The target is a chemosensory protein from Cucujiformia.

Target sequence: MSTVPRTFLHLCLVIVLLQYVRGQAGLSNNVYVERQLLCALDKGPCDVLGRQIKNALPEIIGKNCKSCDNKQIANAKRIARFVQTKYPDVWNALVEKYATKTK

Starting binder sequence: MSEAEREEIRRIVREQKERLREILERRRAEPGEEFIVDVLLFKLDSIPDDEPEGLIQFRERVAAVLSQ

The two are predicted to dock like this:
Amino acid sequence: MSTVPRTFLHLCLVIVLLQYVRGQAGLSNNVYVERQLLCALDKGPCDVLGRQIKNALPEIIGKNCKSCDNKQIANAKRIARFVQTKYPDVWNALVEKYATKTK
Amino acid sequence: MSEAEREEIRRIVREQKERLREILERRRAEPGEEFIVDVLLFKLDSIPDDEPEGLIQFRERVAAVLSQ
């Protein structure tokens, strides 16, 4: 009468694993950010973050933040440094896509 | 609309931007949130102080991103 069904144990393990994955929010954010950067390159679907990235990049890269105030310049530098450092191939592609080319 | 009313709107929008900035800065301290928050902070500062509807819509976008 004290036997625990295998389905109950399996469900408990799934629940614990799901809670563990949620506690690893930093890890899943890396995958989410990568997907949204692909969106900015037109290589994947866009979620809300990807649309914000695509909206910001023409100003940050294309116009070199010419119209930015001091707070925006600081944020633009952090955004650029992050992508340059963690995803250099993505950064090169973003520059090619968004930079204003001289004729 | 009077100049006094325009100035009051700008003051309210600036105050609401600062409240949202505080929320974003706290979130930025969490692991893996820096890039996401930096993008949102850049967009926050792109909203003109005389456009309260723009700030209202942006707050909904922030909530959607951070609740994922």

All structures and outcomes here are computed predictions, plausible but untested by measurement.

## Step 1: E5L and V39F

The predicted verdict on E5L with V39F is greatly reduced binding. Binder position 5, in helix 1, makes no lasting target contact either way. In helix 2, V39 sits against target L49, Q52, I53 and I79, and F39 keeps all but I79. The binder shifts, and its F42 loses target C65, N75 and I79, suggesting that the larger ring disturbs how the helix seats. The starting binder remains the parent sequence.

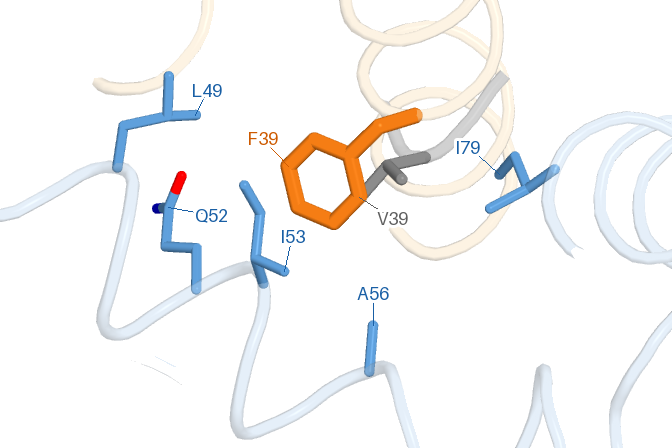
V39F near target L49, Q52, I53 and I79, with the old side chain gray, the new one orange and target residues blue. Only one of the repeated predictions is pictured each time, with dashes for its possible hydrogen bonds; the text follows the consensus of the predictions, so the two can differ.

## Step 2: R28V and K43E

If this binder is edited by R28V and K43E, it is expected to bind less strongly. In helix 1, R28 lies near the similarly positive target R78, while V28 has no stable contact. In helix 2, K43 hydrogen-bonds to target N55, whereas E43 only rests against target Q52. Any relief from charge repulsion seems outweighed, but either mutation could be responsible. Neither is kept.

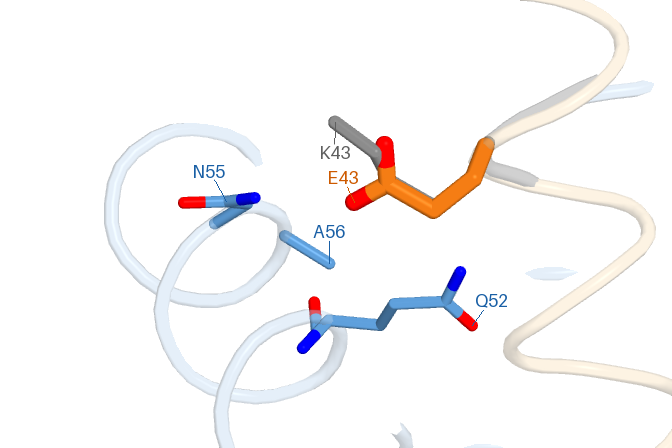
K43E beside target Q52, N55 and A56.

## Step 3: E33P and F35Y

Think of E33P with F35Y as a major downgrade to predicted binding. In the parent sequence, E33 hydrogen-bonds to target N29, and F35 nestles among target V33, L37, I53, I79, F82 and V83. The variant cannot be placed reliably, so its contacts are unknown. Proline may alter the start of helix 2, and the tyrosine hydroxyl may suit these nonpolar surroundings poorly. Both mutations are dropped.

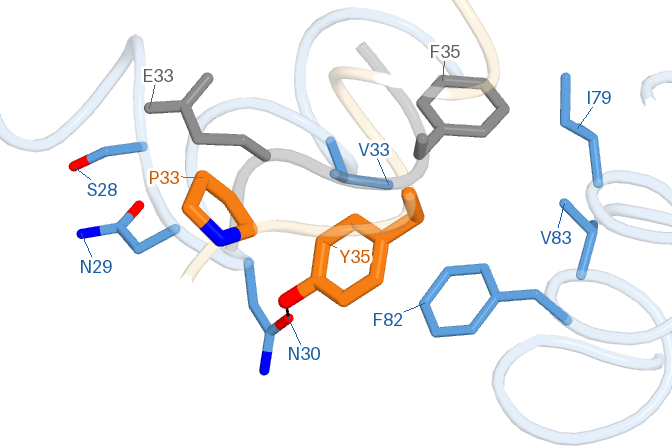
F35Y and E33P with target N29, V33, I79, F82 and V83.

## Step 4: V39F and D45A

In the V39F and D45A variant, the modelled interaction with the target is much weaker. F39 trades target I79 for A56, and binder F42 again loses target C65 and I79. Farther along helix 2, A45 removes a negative charge near target D69 but gives up contact with target K71, while binder S46 loses its hydrogen bond to target Q72. The repeated disturbance of F42 suggests crowding by F39. The parent sequence stands.

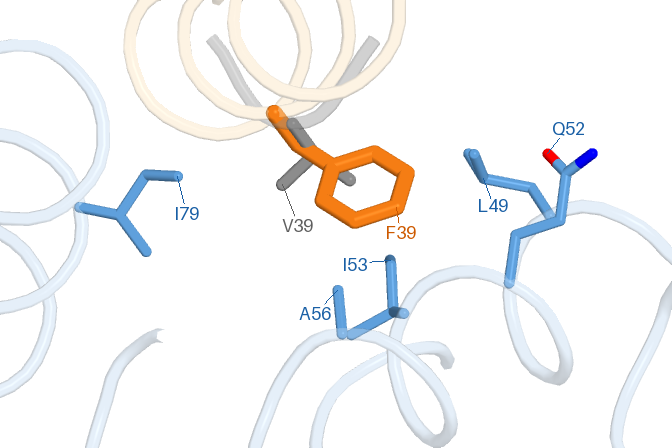
V39F among target L49, Q52, I53, A56 and I79.

## Step 5: R28Y and S46H

The computed verdict on R28Y with S46H is reduced binding. Y28 only grazes target R78. H46, in helix 2, preserves the serine's hydrogen bond to target Q72 and also reaches target E59. New backbone hydrogen bonds form elsewhere, but binder E33 and F42 lose their bonds to target N29 and Q72, respectively, and binder V39 leaves target L49. This mixed exchange does not clearly explain the decline, and the pair is discarded.

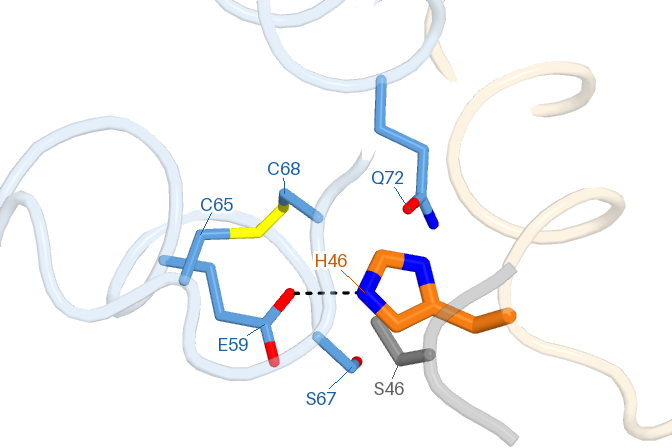
S46H near target E59, C65, C68 and Q72.

## Step 6: E33D and V39F

With E33D and V39F, the binder is predicted to hold the target far less strongly. The shorter D33 loses the hydrogen bond to target N29. F39 again exchanges target I79 for A56, the binder moves, and its F42 loses target C65, N75 and I79. V39F has now accompanied similar losses with three different partner mutations, making it the likely cause, though it is not tested alone. The parent sequence is unchanged.

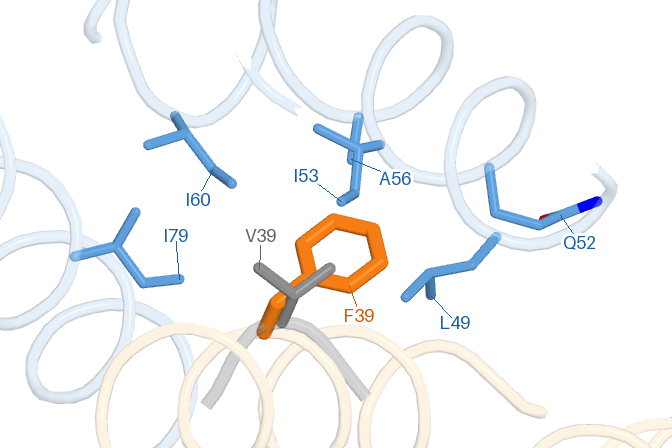
V39F with target L49, Q52, I53, A56, I60 and I79.

## Step 7: F35L and R61Q

Think of F35L with R61Q as a steep downgrade to modelled binding. L35 still meets target V33, I79 and F82 but no longer reaches L37, I53 or V83, and binder F42 loses target I79. In helix 3, Q61 retains the arginine's contact with target V48 and adds a hydrogen bond to target Q52. Leucine probably underfills the hydrophobic pocket, a cost the new bond does not appear to repay. Neither mutation carries forward.

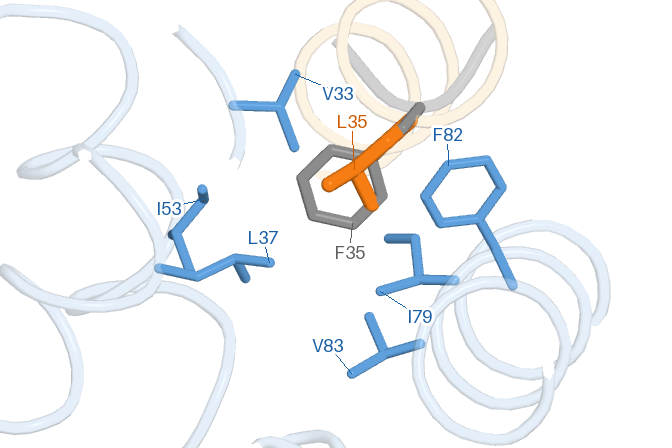
F35L among target V33, L37, I53, I79, F82 and V83.

## Step 8: F42L and D45E

In the F42L and D45E variant, the predicted interaction is sharply weakened. F42 spreads its contacts across target A56, E59, I60, C65, C68, Q72, N75, A76 and I79. L42 keeps only I60, Q72, N75 and I79, and the hydrogen bonds from binder positions 42 and 46 to target Q72 disappear. E45 stays near the negative target D69 and loses target K71. Losing the ring's broad packing is the likelier explanation. The parent sequence stays.

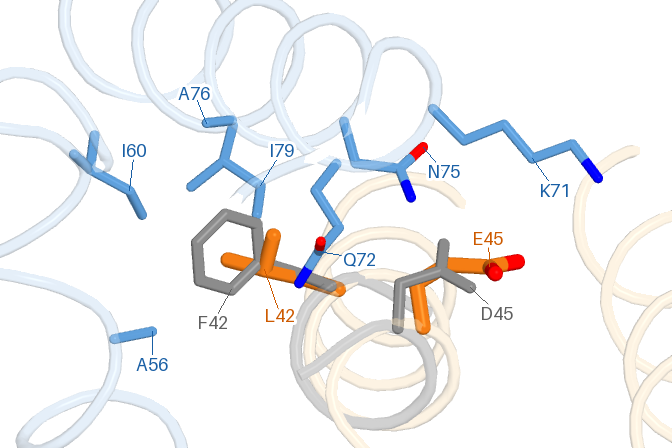
F42L and D45E near target A56, I60, K71, Q72, N75 and I79.

## Step 9: K43H and A64W

The predicted verdict on K43H with A64W is improved binding. H43 replaces the lysine's hydrogen bond to target N55 with one to the backbone of target Q52, and lies against Q52, N55 and A56. In helix 3, A64 scarcely reaches target V48, while W64 covers both D47 and V48. Binder I36 gains target Y32, and binder V39 loses target L49. Both new rings plausibly add useful packing, though their contributions cannot be separated. This variant becomes the parent sequence.

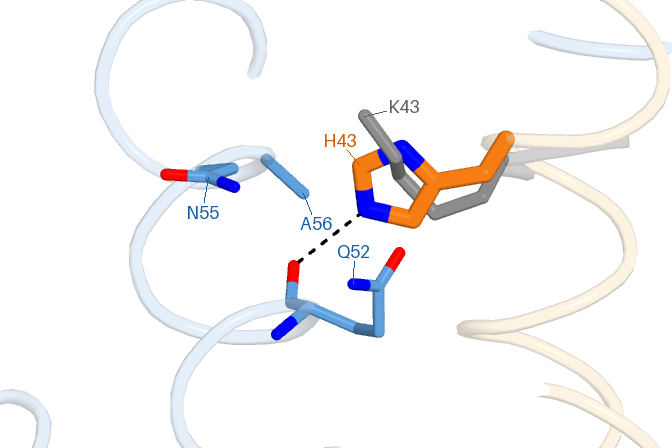
K43H beside target Q52, N55 and A56.

## Step 10: F35Y and D45N

If the new parent sequence receives F35Y and D45N, it is expected to bind far less strongly. Beforehand, F35 occupies the pocket around target I79 and F82, and D45 touches target K71 and Q72. No dependable arrangement emerges for the variant. The same happens with F35Y in step 3, which suggests that the pocket resists an added hydroxyl, although D45N may contribute. Both are set aside.

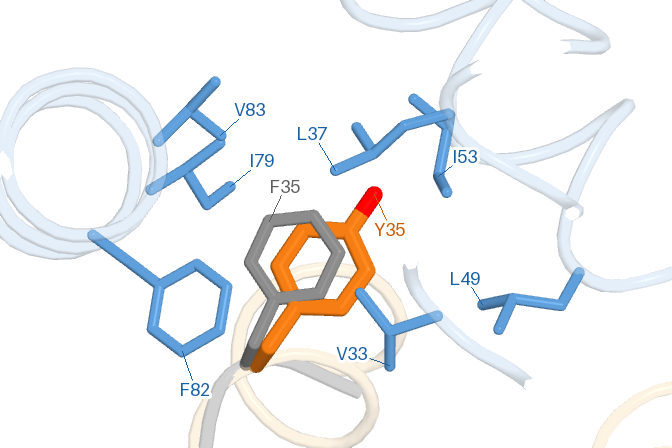
F35Y, with the variant overlaid on the parent's pose, among target V33, I53, I79, F82 and V83.

## Step 11: D38L and R61Y

Think of D38L with R61Y as a large downgrade to computed binding. In helix 2, L38 gives up the aspartate's salt bridge to target R78 and lies against N75, R78 and I79. Y61 leaves target V48 for L49 and hydrogen-bonds to target Y32. The binder shifts, and although its E34 now pairs with target R78, its G32 and E33 lose their hydrogen bonds to target N29. Either new side chain could force this repositioning. Neither is retained.

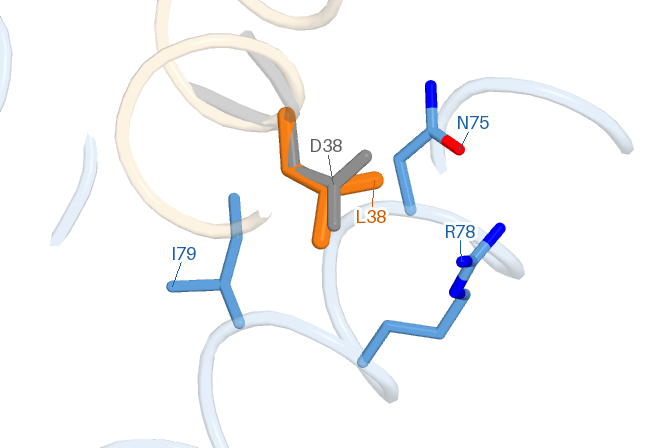
D38L beside target N75, R78 and I79.

## Step 12: E33R and R61P

In the E33R and R61P variant, the modelled interaction is greatly weakened. R33 loses the hydrogen bond to target N29 and merely skims target A25, G26 and L27. P61 keeps target V48 and adds Q52, but the binder moves, and its I36 and Q68 separate from target Y32. Proline lacks the backbone hydrogen that helps hold a helix together, so it may distort helix 3. The parent sequence holds.

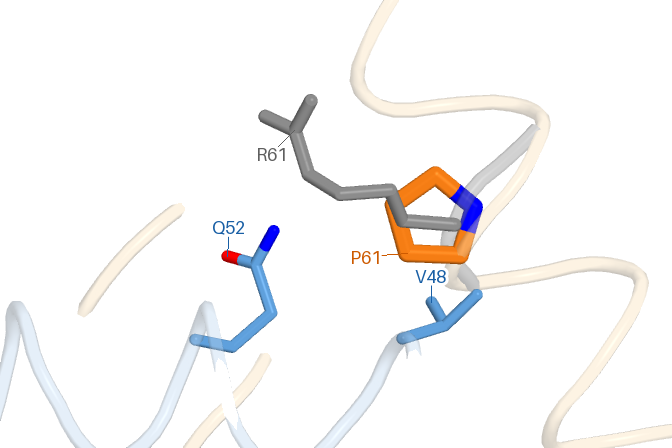
R61P near target V48 and Q52, with the old binder overlaid on the new pose.

## Step 13: P31W and I36V

The computed verdict on P31W with I36V is reduced binding. P31, in the loop before helix 2, brushes target R22 and N29, whereas W31 finds no consistent partner. On the helix itself, I36 touches target Y32, V33 and L49, but V36 reaches only L49. The shorter side chain probably leaves this patch less well covered, though losing proline could also loosen the loop. The pair is dropped.

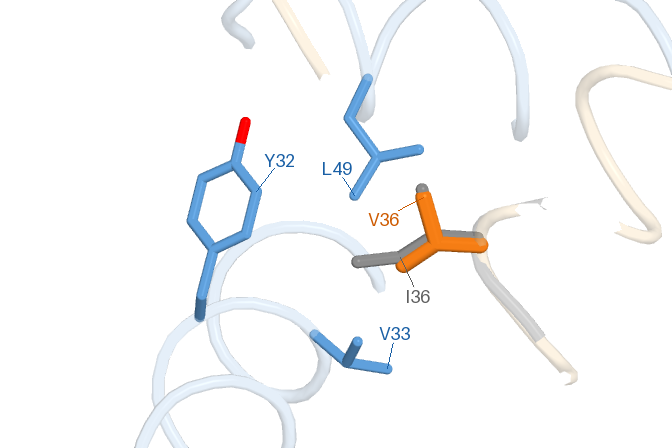
I36V beside target Y32, V33 and L49.

## Step 14: R61Y and W64Q

Edited by R61Y and W64Q, the binder is predicted to attach much less strongly. Both positions still touch target V48, but Q64 lacks the tryptophan's contact with target D47. Binder I36 loses target Y32 and binder V39 regains target L49, reversing changes from step 9. This fits a useful role for W64, but R61Y is also present in the decline at step 11 and may share responsibility. Neither mutation is kept.

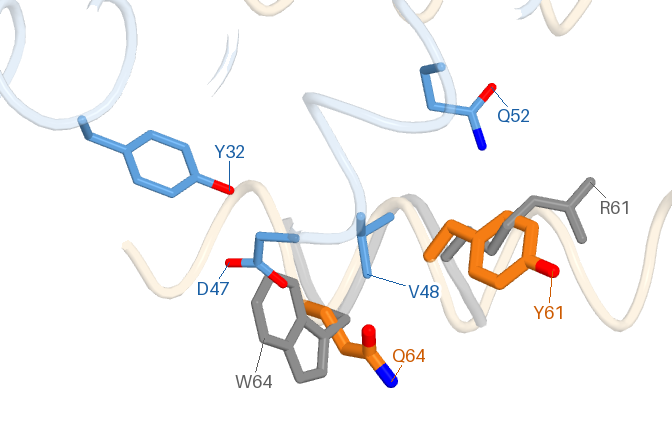
R61Y and W64Q near target Y32, D47, V48 and Q52.

## Step 15: E33L and D38A

Think of E33L with D38A as an upgrade to predicted binding. L33 gives up the hydrogen bond to target N29, A38 gives up the salt bridge to target R78, and both make only glancing contact. The gains lie nearby: binder R28 now hydrogen-bonds to target N75 and leans against R78, while binder P31 takes over from G32 in making a backbone hydrogen bond to target N29. A small residue at 38 may give R28 room that aspartate and leucine do not, although E33L could matter too. This variant becomes the parent sequence.

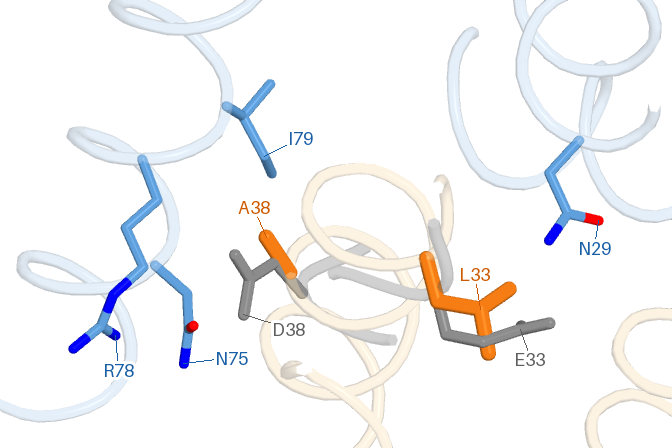
D38A and E33L with target N29, N75, R78 and I79.

## Step 16: G32L and F42V

In the G32L and F42V variant, the computed interaction is severely weakened. In the parent sequence, loop residue G32 lightly touches target G26, N29 and N30, while F42 fills the site around target A56, I60, A76 and I79. The variant's placement is too uncertain to assign contacts. Valine probably underfills that site, as leucine seems to in step 8, and replacing glycine may strain the loop. Both mutations are rejected.

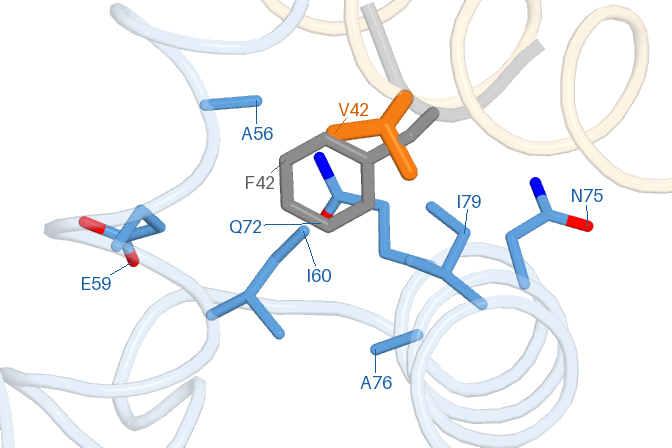
F42V among target A56, E59, I60, Q72, A76 and I79.

## The final design and what the target wants

The best design overall comes from step 15. It carries E33L, D38A, K43H and A64W, has a confidently modelled interface, and is predicted to bind far better than the starting binder.

Final binder sequence: MSEAEREEIRRIVREQKERLREILERRRAEPGLEFIVAVLLFHLDSIPDDEPEGLIQFRERVAWVLSQ

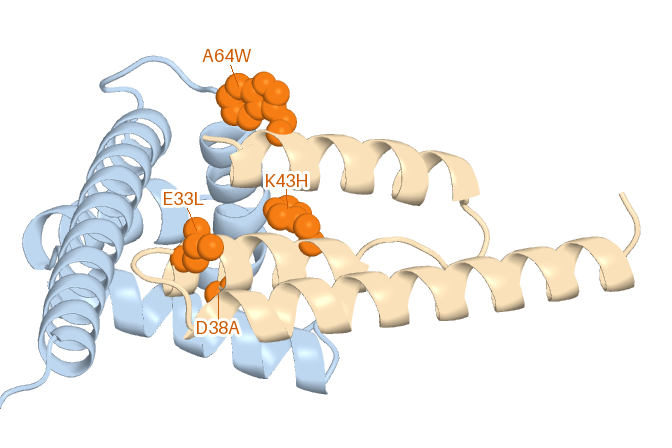
The final complex, with the target pale blue, the binder pale orange and side chains that differ from the start as orange spheres.

The predictions favor a closely fitted hydrophobic face on binder helix 2. Phenylalanine suits position 35, against target V33, L37, I53, I79, F82 and V83, and also position 42, around target A56, I60, A76 and I79. Between them, the preferred residues are isoleucine at 36 and a compact valine at 39.

Around this core, the predictions favor binder H43 against target Q52, N55 and A56, together with binder W64 over target D47 and V48, while binder R61 and V65 also rest on V48. Leucine at binder position 33 with a small alanine at 38 is preferred to the original acidic pair, with binder R28 reaching target N75 and R78. Every mutation is tested alongside another, so these individual preferences remain inferences.

The predictions argue against smaller aliphatic side chains at binder positions 35, 36 and 42, a hydroxyl on the ring at 35, and a bulky ring at 39. No variant replacing binder R28, D45 or R61 improves predicted binding, though partner mutations cloud those cases. Overall, shape appears a better guide here than charge pairing: the best design gives up the salt bridge to target R78 and tolerates nearby like charges while keeping its aromatic core seated.